Q: The target is a bacterial exonuclease: MKYCAYLDIETTGLSPFTGKLTVIGLYIEEGNDNGIMQLVGDEISSSKLIQMMKNITMLYTYNGARFDLPFIKAKLNVDLTQYCRHKDLMYACWQRNLYGGLKGVERQLGIERKLPDVDGRIAIELWHNYKRYGHRDSLARLLKYNEEDVLNLREIRERLNI

The starting binder is a nanobody, numbered sequentially along its chain: QVQLVESGGGMVQPGGSLRLSCAASGFLVFFSRLSWVRRAPGKGPEWVSTITATENRKDYADSVKGRFTISRDNAKNTLYLQMNSLKPEDTALYYCAKINVGPRGDKYYWGQGTQVTVSS

Modelled complex:
């Protein structure tokens, strides 16, 4: 079985030296079938991530060549490009004059969000609320935001016809 | 093709327990969110519980919280629902469901269901 997948991470900051991985989200598809898997906090490990990558042949990200993949390499010592091919949709967008980050590109392509008020900064606050105060609703909202990010990568790819 | 086969239903007295099973095949079971849904006589479908692929989140309808426990065994591609403290209002046809996520909303695939009847 060979799958196409879309990956997005959440972190507590932009630098792997000072930040932590909080979520690794993966949307997987084969034909009309699909699934979504999210590793959260302490369940994030190299062995779990490698298990998730089994049978994936193509991995899509947005800005993942500069952020997600190096962050994962630094924290988990896993080079995802050794498991599958990788295409960073940010460069495909740039080739088509689509700029402005993930949300900016989404707006230009007519892709709507269910959580338009959540961004990377608020995602960090949601994680801290969960860890400090046990707010399970904050975790649920963070996971929904991450889920929306990976689903929207699939939508971007579709609209770019690649 | 998606195959979901429920079993474990039966007749039980109020306060009793049952364990439902769902054998899943023909799809990305390891990566799928799986749910239990029930349909009482003369009523539409009612969501009961959902479990994520990694089991890091389990959600329940208010009507079953504290009484029902969802679980899964990914090595066996099987979903479970442990039902305790059963009430007559839990009488229903119970379905296992696979959720496909999508840009225009989620799509559910259903099994044939297993009957649970709670009566004296």

A: Every structure and binding outcome here is computed, not measured.

Q: Is the effect of binder Phe30 to Ile plus Phe31 to Ile on predicted affinity positive, negative, or null?

A: Positive, and both substitutions carry forward. In CDR1, Ile31 keeps the backbone hydrogen bond with target Ile36 and the packing against Ile28, Gly35 and Met37, adding Tyr3 and Asn34. Binder Ile30 loses target Gln51 and only grazes Met37. A branched side chain at 31 may fit these strands better, though neither substitution is isolated.

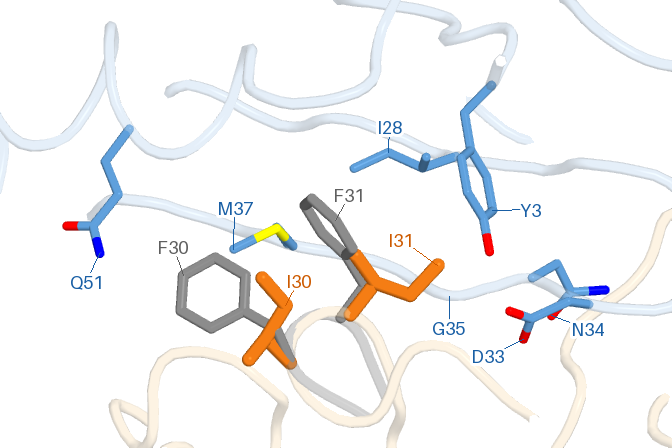
Phe30 to Ile and Phe31 to Ile, old side chains gray and new orange, with target residues including Ile28 and Met37 in blue. Dashes in these pictures mark polar contacts in a single prediction; only those that persist from model to model count as bonds in the text.

Q: Does the variant with Arg33 to Phe and Lys98 to Arg outperform the best design so far?

A: No, it is predicted to underperform badly. Binder Arg33 and Lys98 form salt bridges with target Glu147 and Asp33, respectively. Phenylalanine cannot supply that charge, but the variant has no reliable placement, so its contacts are unknown.

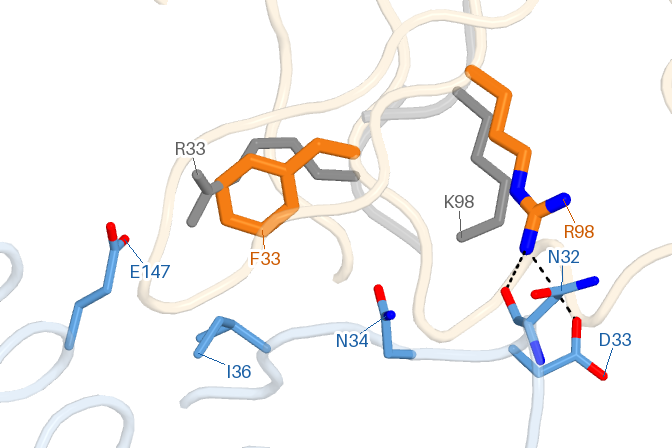
Arg33 to Phe and Lys98 to Arg, with target Asp33 and Glu147.

Q: What verdict would you give Ile31 to Val with Arg104 to Gln?

A: Unfavourable; predicted binding drops sharply. The shorter valine no longer reaches target Tyr3 or Asn34, and neutral glutamine gives up a salt bridge to target Glu158. Either loss could matter.

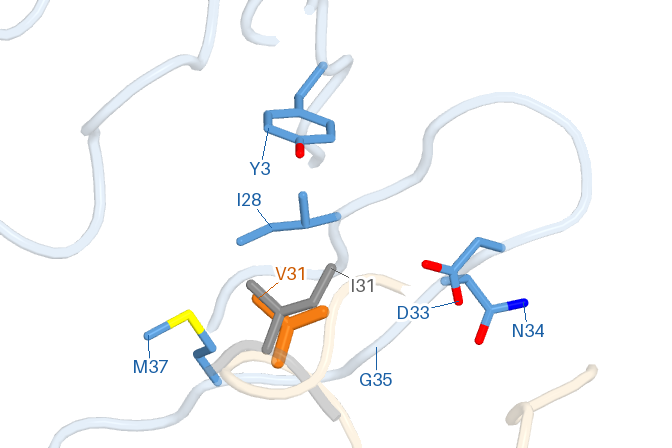
Ile31 to Val, with target Tyr3, Ile28 and Asn34.

Q: Is binding worse or better with Thr52 to Ser?

A: Better in the prediction, so Ser52 stays. Neither residue at this CDR2 position steadily touches the target. Binder Leu28 picks up target Asn55, but the contacts offer no direct explanation.

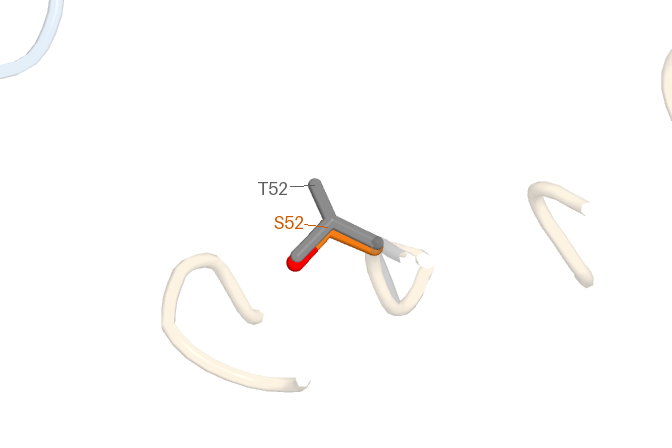
Thr52 to Ser, with no target residue close enough to draw.

Q: Do Leu28 to Tyr, Ile31 to Leu, Arg57 to Trp and Val101 to Gln favour binding or disfavour it?

A: They are predicted to disfavour it strongly, and no dependable complex emerges. The substitutions disturb all three loops, including binder Val101, which rests against target Ile36 and Leu151. Polar glutamine may suit that greasy patch poorly, but blame cannot be assigned.

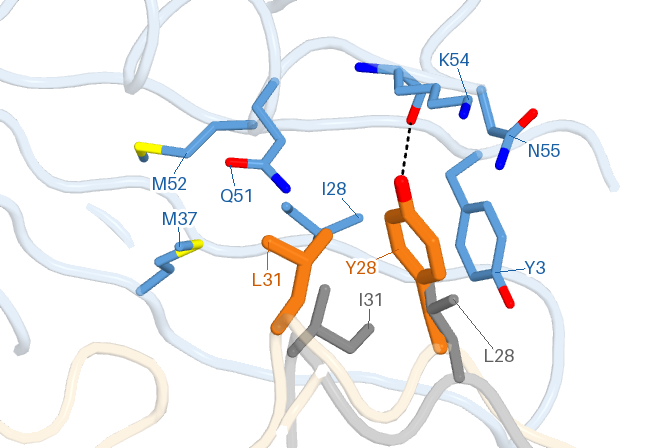
Leu28 to Tyr and Ile31 to Leu, with target Tyr3, Ile28 and Met37.

Q: What is the effect of Phe27 to Met, Leu28 to Phe, Ile31 to Leu and Ala53 to Asp?

A: Strongly negative for computed affinity, with the binding geometry unresolved. Binder Ala53 lies at the edge of target Ile36 and Met37, where a charge may be unwelcome. Leucine could also spoil the fit at binder position 31.

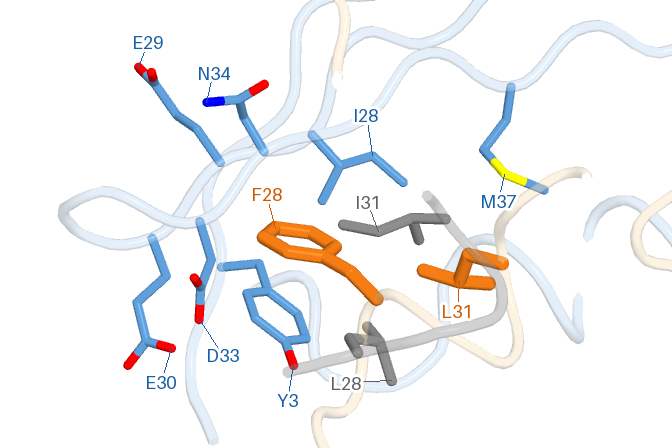
Leu28 to Phe and Ile31 to Leu, with target Tyr3, Ile28 and Asn34.

Q: Does Asn56 to Lys with Tyr109 to Gln beat the best design so far?

A: No, its predicted binding falls far short. Binder Asn56 hydrogen bonds to target Glu43 and the Gln38 backbone; lysine merely lies against Glu43, despite their opposite charges. Binder position 109 loses only a faint touch on target Asn32, so the missing hydrogen bonds seem the likelier cause.

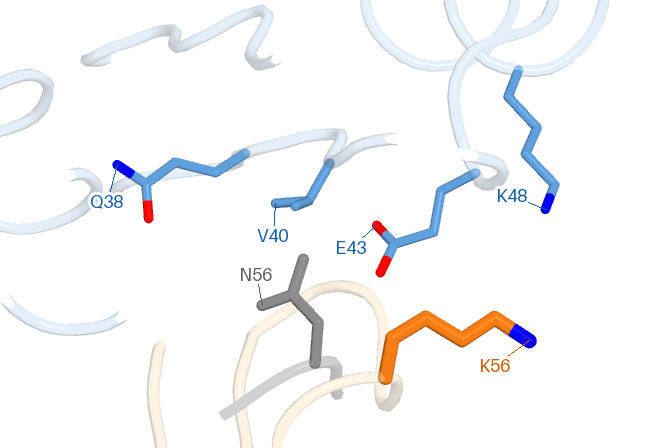
Asn56 to Lys, with target Gln38 and Glu43.

Q: What is the verdict on Asn100 to Ser?

A: Unfavourable; modelled binding goes down steeply. In CDR3, Asn100 hydrogen bonds to the target's Asn32 backbone and packs against its Asn34. Serine bonds to Asn34 instead, and binder Lys98 loses its bond to that residue's backbone. The longer amide probably supports this polar network.

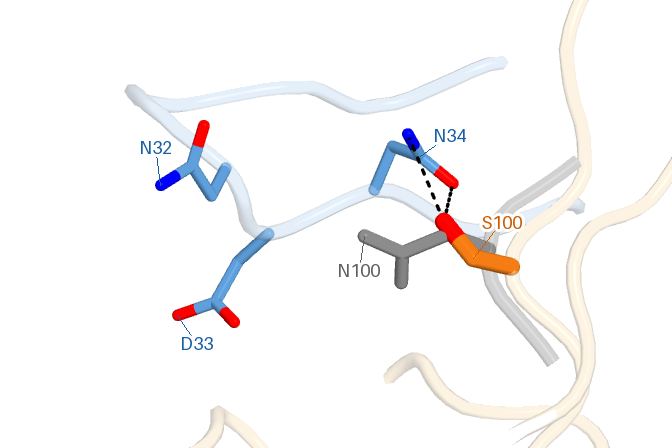
Asn100 to Ser, with target Asn32, Asp33 and Asn34.

Q: Is binding worse or better with Phe27 to Arg, Leu28 to Phe, Arg33 to Phe and Pro103 to Ile?

A: Worse, as predicted. Binder Arg27 gains a salt bridge to target Glu30, Phe28 spreads across more of the target, and Ile103 keeps contact with target Glu155. However, binder Phe33 trades the bridge to target Glu147 for packing on Ile36, which may outweigh those gains.

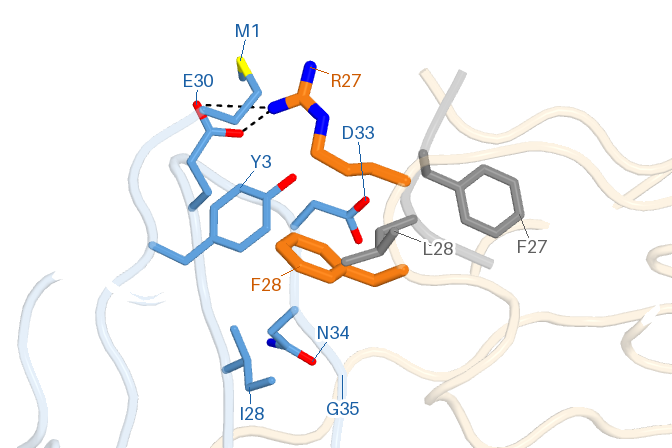
Phe27 to Arg and Leu28 to Phe, with target Met1, Tyr3 and Glu30.

Q: Does Arg104 to Thr favour binding or disfavour it?

A: Neither, it seems from the prediction, so Arg104 stays. In the best design so far it pairs with target Glu155 but sits near the target's positive Arg159. Threonine makes no lasting contact, perhaps shedding attraction and repulsion in equal measure.

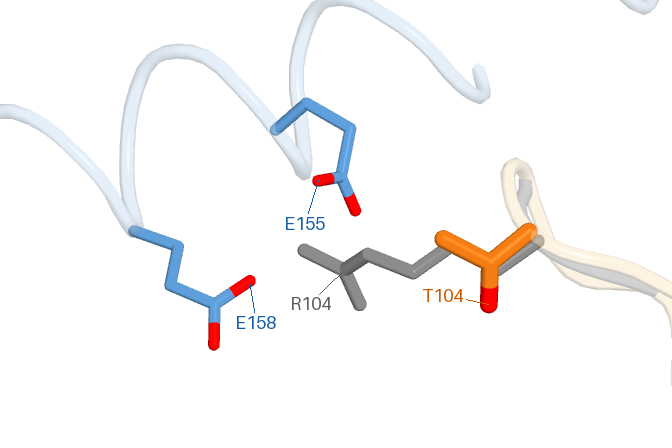
Arg104 to Thr, with target Glu155 and Glu158.

Q: Is the effect of Ser32 to Thr with Val101 to Tyr positive, negative, or null?

A: Negative, with a large predicted loss. Binder Thr32 remains marginal, while Tyr101 adds packing on target Tyr27, Asn34 and Gly35. Yet the bridge from binder Lys98 to target Asp33 disappears, possibly costing more than the packing returns.

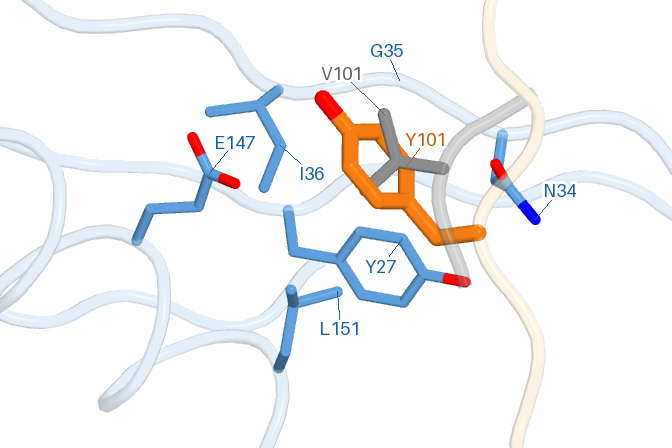
Val101 to Tyr, with target Tyr27, Ile36 and Leu151.

Q: Does the Lys98 to Tyr variant outperform the best design so far?

A: No, it is expected to bind far more weakly. Lysine's bridge to target Asp33 and hydrogen bond to the Asn34 backbone give way to a glancing contact with Asn34. This single substitution suggests that the charged amine matters.

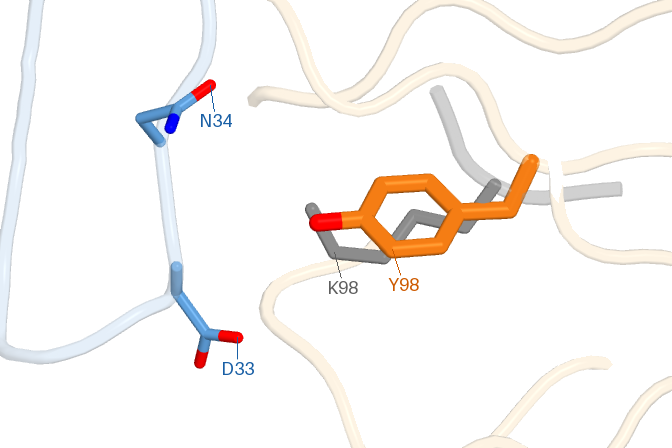
Lys98 to Tyr, with target Asp33 and Asn34.

Q: How would you judge Phe27 to Tyr, Ile30 to Leu, Ser32 to Ile and Asn56 to Pro?

A: Very unfavourable for predicted binding. The binder shifts, with Tyr27 reaching target Tyr3, Met52 and Asn55, and Ile32 meeting target Gly35. Binder Leu30 and Pro56 hold no steady contact, and proline cannot donate asparagine's hydrogen bonds, which plausibly contributes.

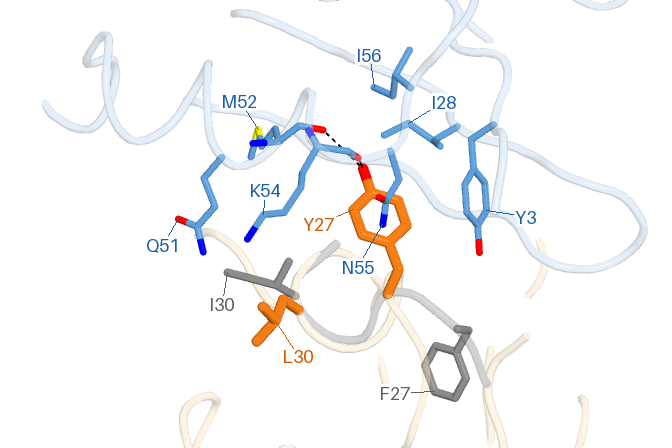
Phe27 to Tyr and Ile30 to Leu, with the old binder overlaid on the new pose and target Tyr3, Met52 and Asn55 shown.

Q: Is binding worse or better with Ile31 to His and Arg104 to Gln?

A: Much worse, by prediction. Histidine retains target Ile28 and Met37 but loses Tyr3, Asn34 and Gly35, while glutamine drops the bridge to target Glu155. Since threonine is tolerated at 104, the polar ring at 31 is the stronger suspect.

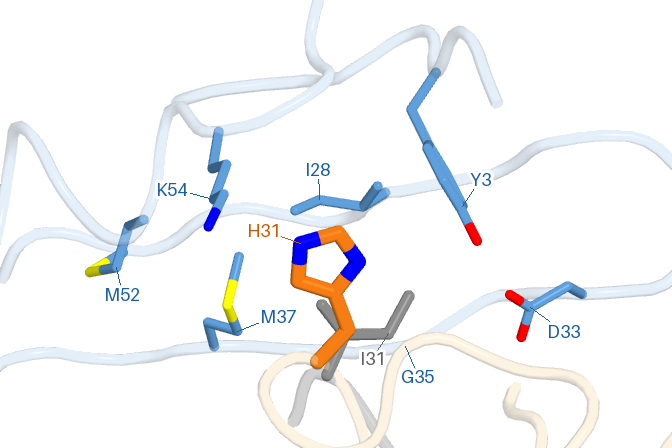
Ile31 to His, with target Tyr3, Ile28 and Met37.

Q: Do Phe27 to His, Leu28 to Met, Ile30 to Val and Lys98 to Ala favour binding or disfavour it?

A: They heavily disfavour modelled binding, leaving the binder's placement uncertain. Alanine cannot bridge to target Asp33, which fits the other losses involving binder position 98, although the CDR1 substitutions may contribute.

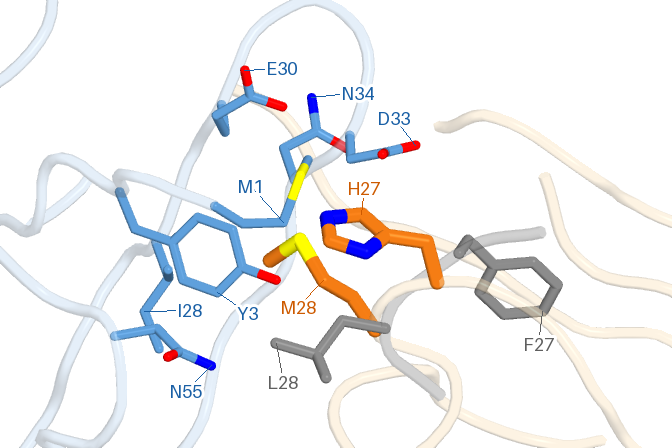
Phe27 to His and Leu28 to Met, with target Tyr3, Asp33 and Asn55.

Q: What effect do Ile30 to Phe, Thr54 to Leu, Val101 to Phe and Pro103 to Ala have?

A: A positive one on predicted affinity, and all are kept. Binder Leu54 gives up threonine's hydrogen bond to the target's Gln38 backbone but extends from Met37 to Leu39 and Met52. Binder Phe101 keeps valine's contacts and adds packing on target Asn34, Gly35 and Glu147. Binder Phe30 now meets target Tyr3, and Ala103 still touches target Glu155. Fuller hydrophobic coverage is a plausible reason, though no substitution earns the credit alone.

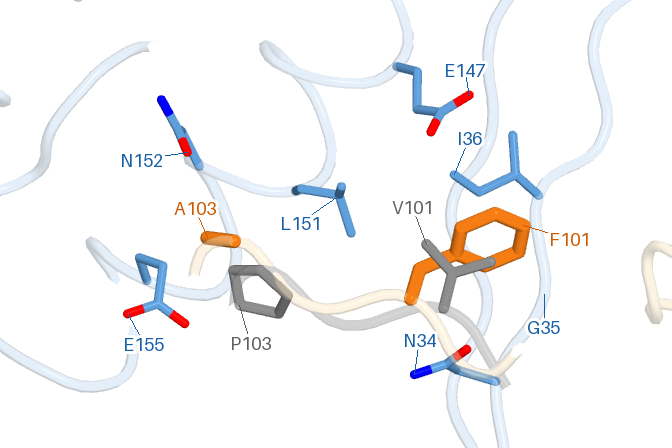
Val101 to Phe and Pro103 to Ala, with target Ile36, Leu151 and Glu155.

Q: Which design is best overall?

A: That variant, predicted to bind far better than the start: QVQLVESGGGMVQPGGSLRLSCAASGFLVFISRLSWVRRAPGKGPEWVSTISALENRKDYADSVKGRFTISRDNAKNTLYLQMNSLKPEDTALYYCAKINFGARGDKYYWGQGTQVTVSS

It carries Ile31, Ser52, Leu54, Phe101 and Ala103, with the original Phe30 restored.

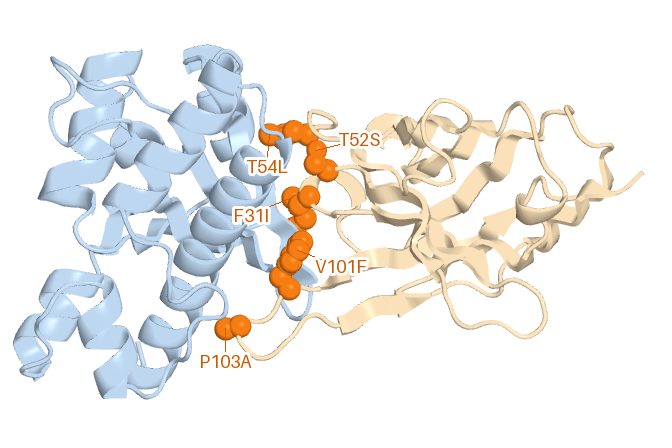
The final complex, target pale blue and binder pale orange, with side chains that differ from the start as orange spheres.

Q: What does this target want from a binder?

A: The predictions favour hydrophobic packing around the target strand from Asn34 to Leu39: isoleucine at binder position 31, leucine at 54 and phenylalanine at 101, each introduced alongside other substitutions. They also favour keeping the binder's polar anchors: Arg33 and Lys98 for target Glu147 and Asp33, Asn56 for target Gln38 and Glu43, and Asn100 for target Asn32. Serine is preferred to threonine at binder position 52, while 104 can do without its charge.

They disfavour tyrosine at binder position 98, serine at 100, and the combinations that replace Ile31, Arg33 or Asn56. Extra packing appears a poor trade when the bridge to target Asp33 or Glu147 is lost.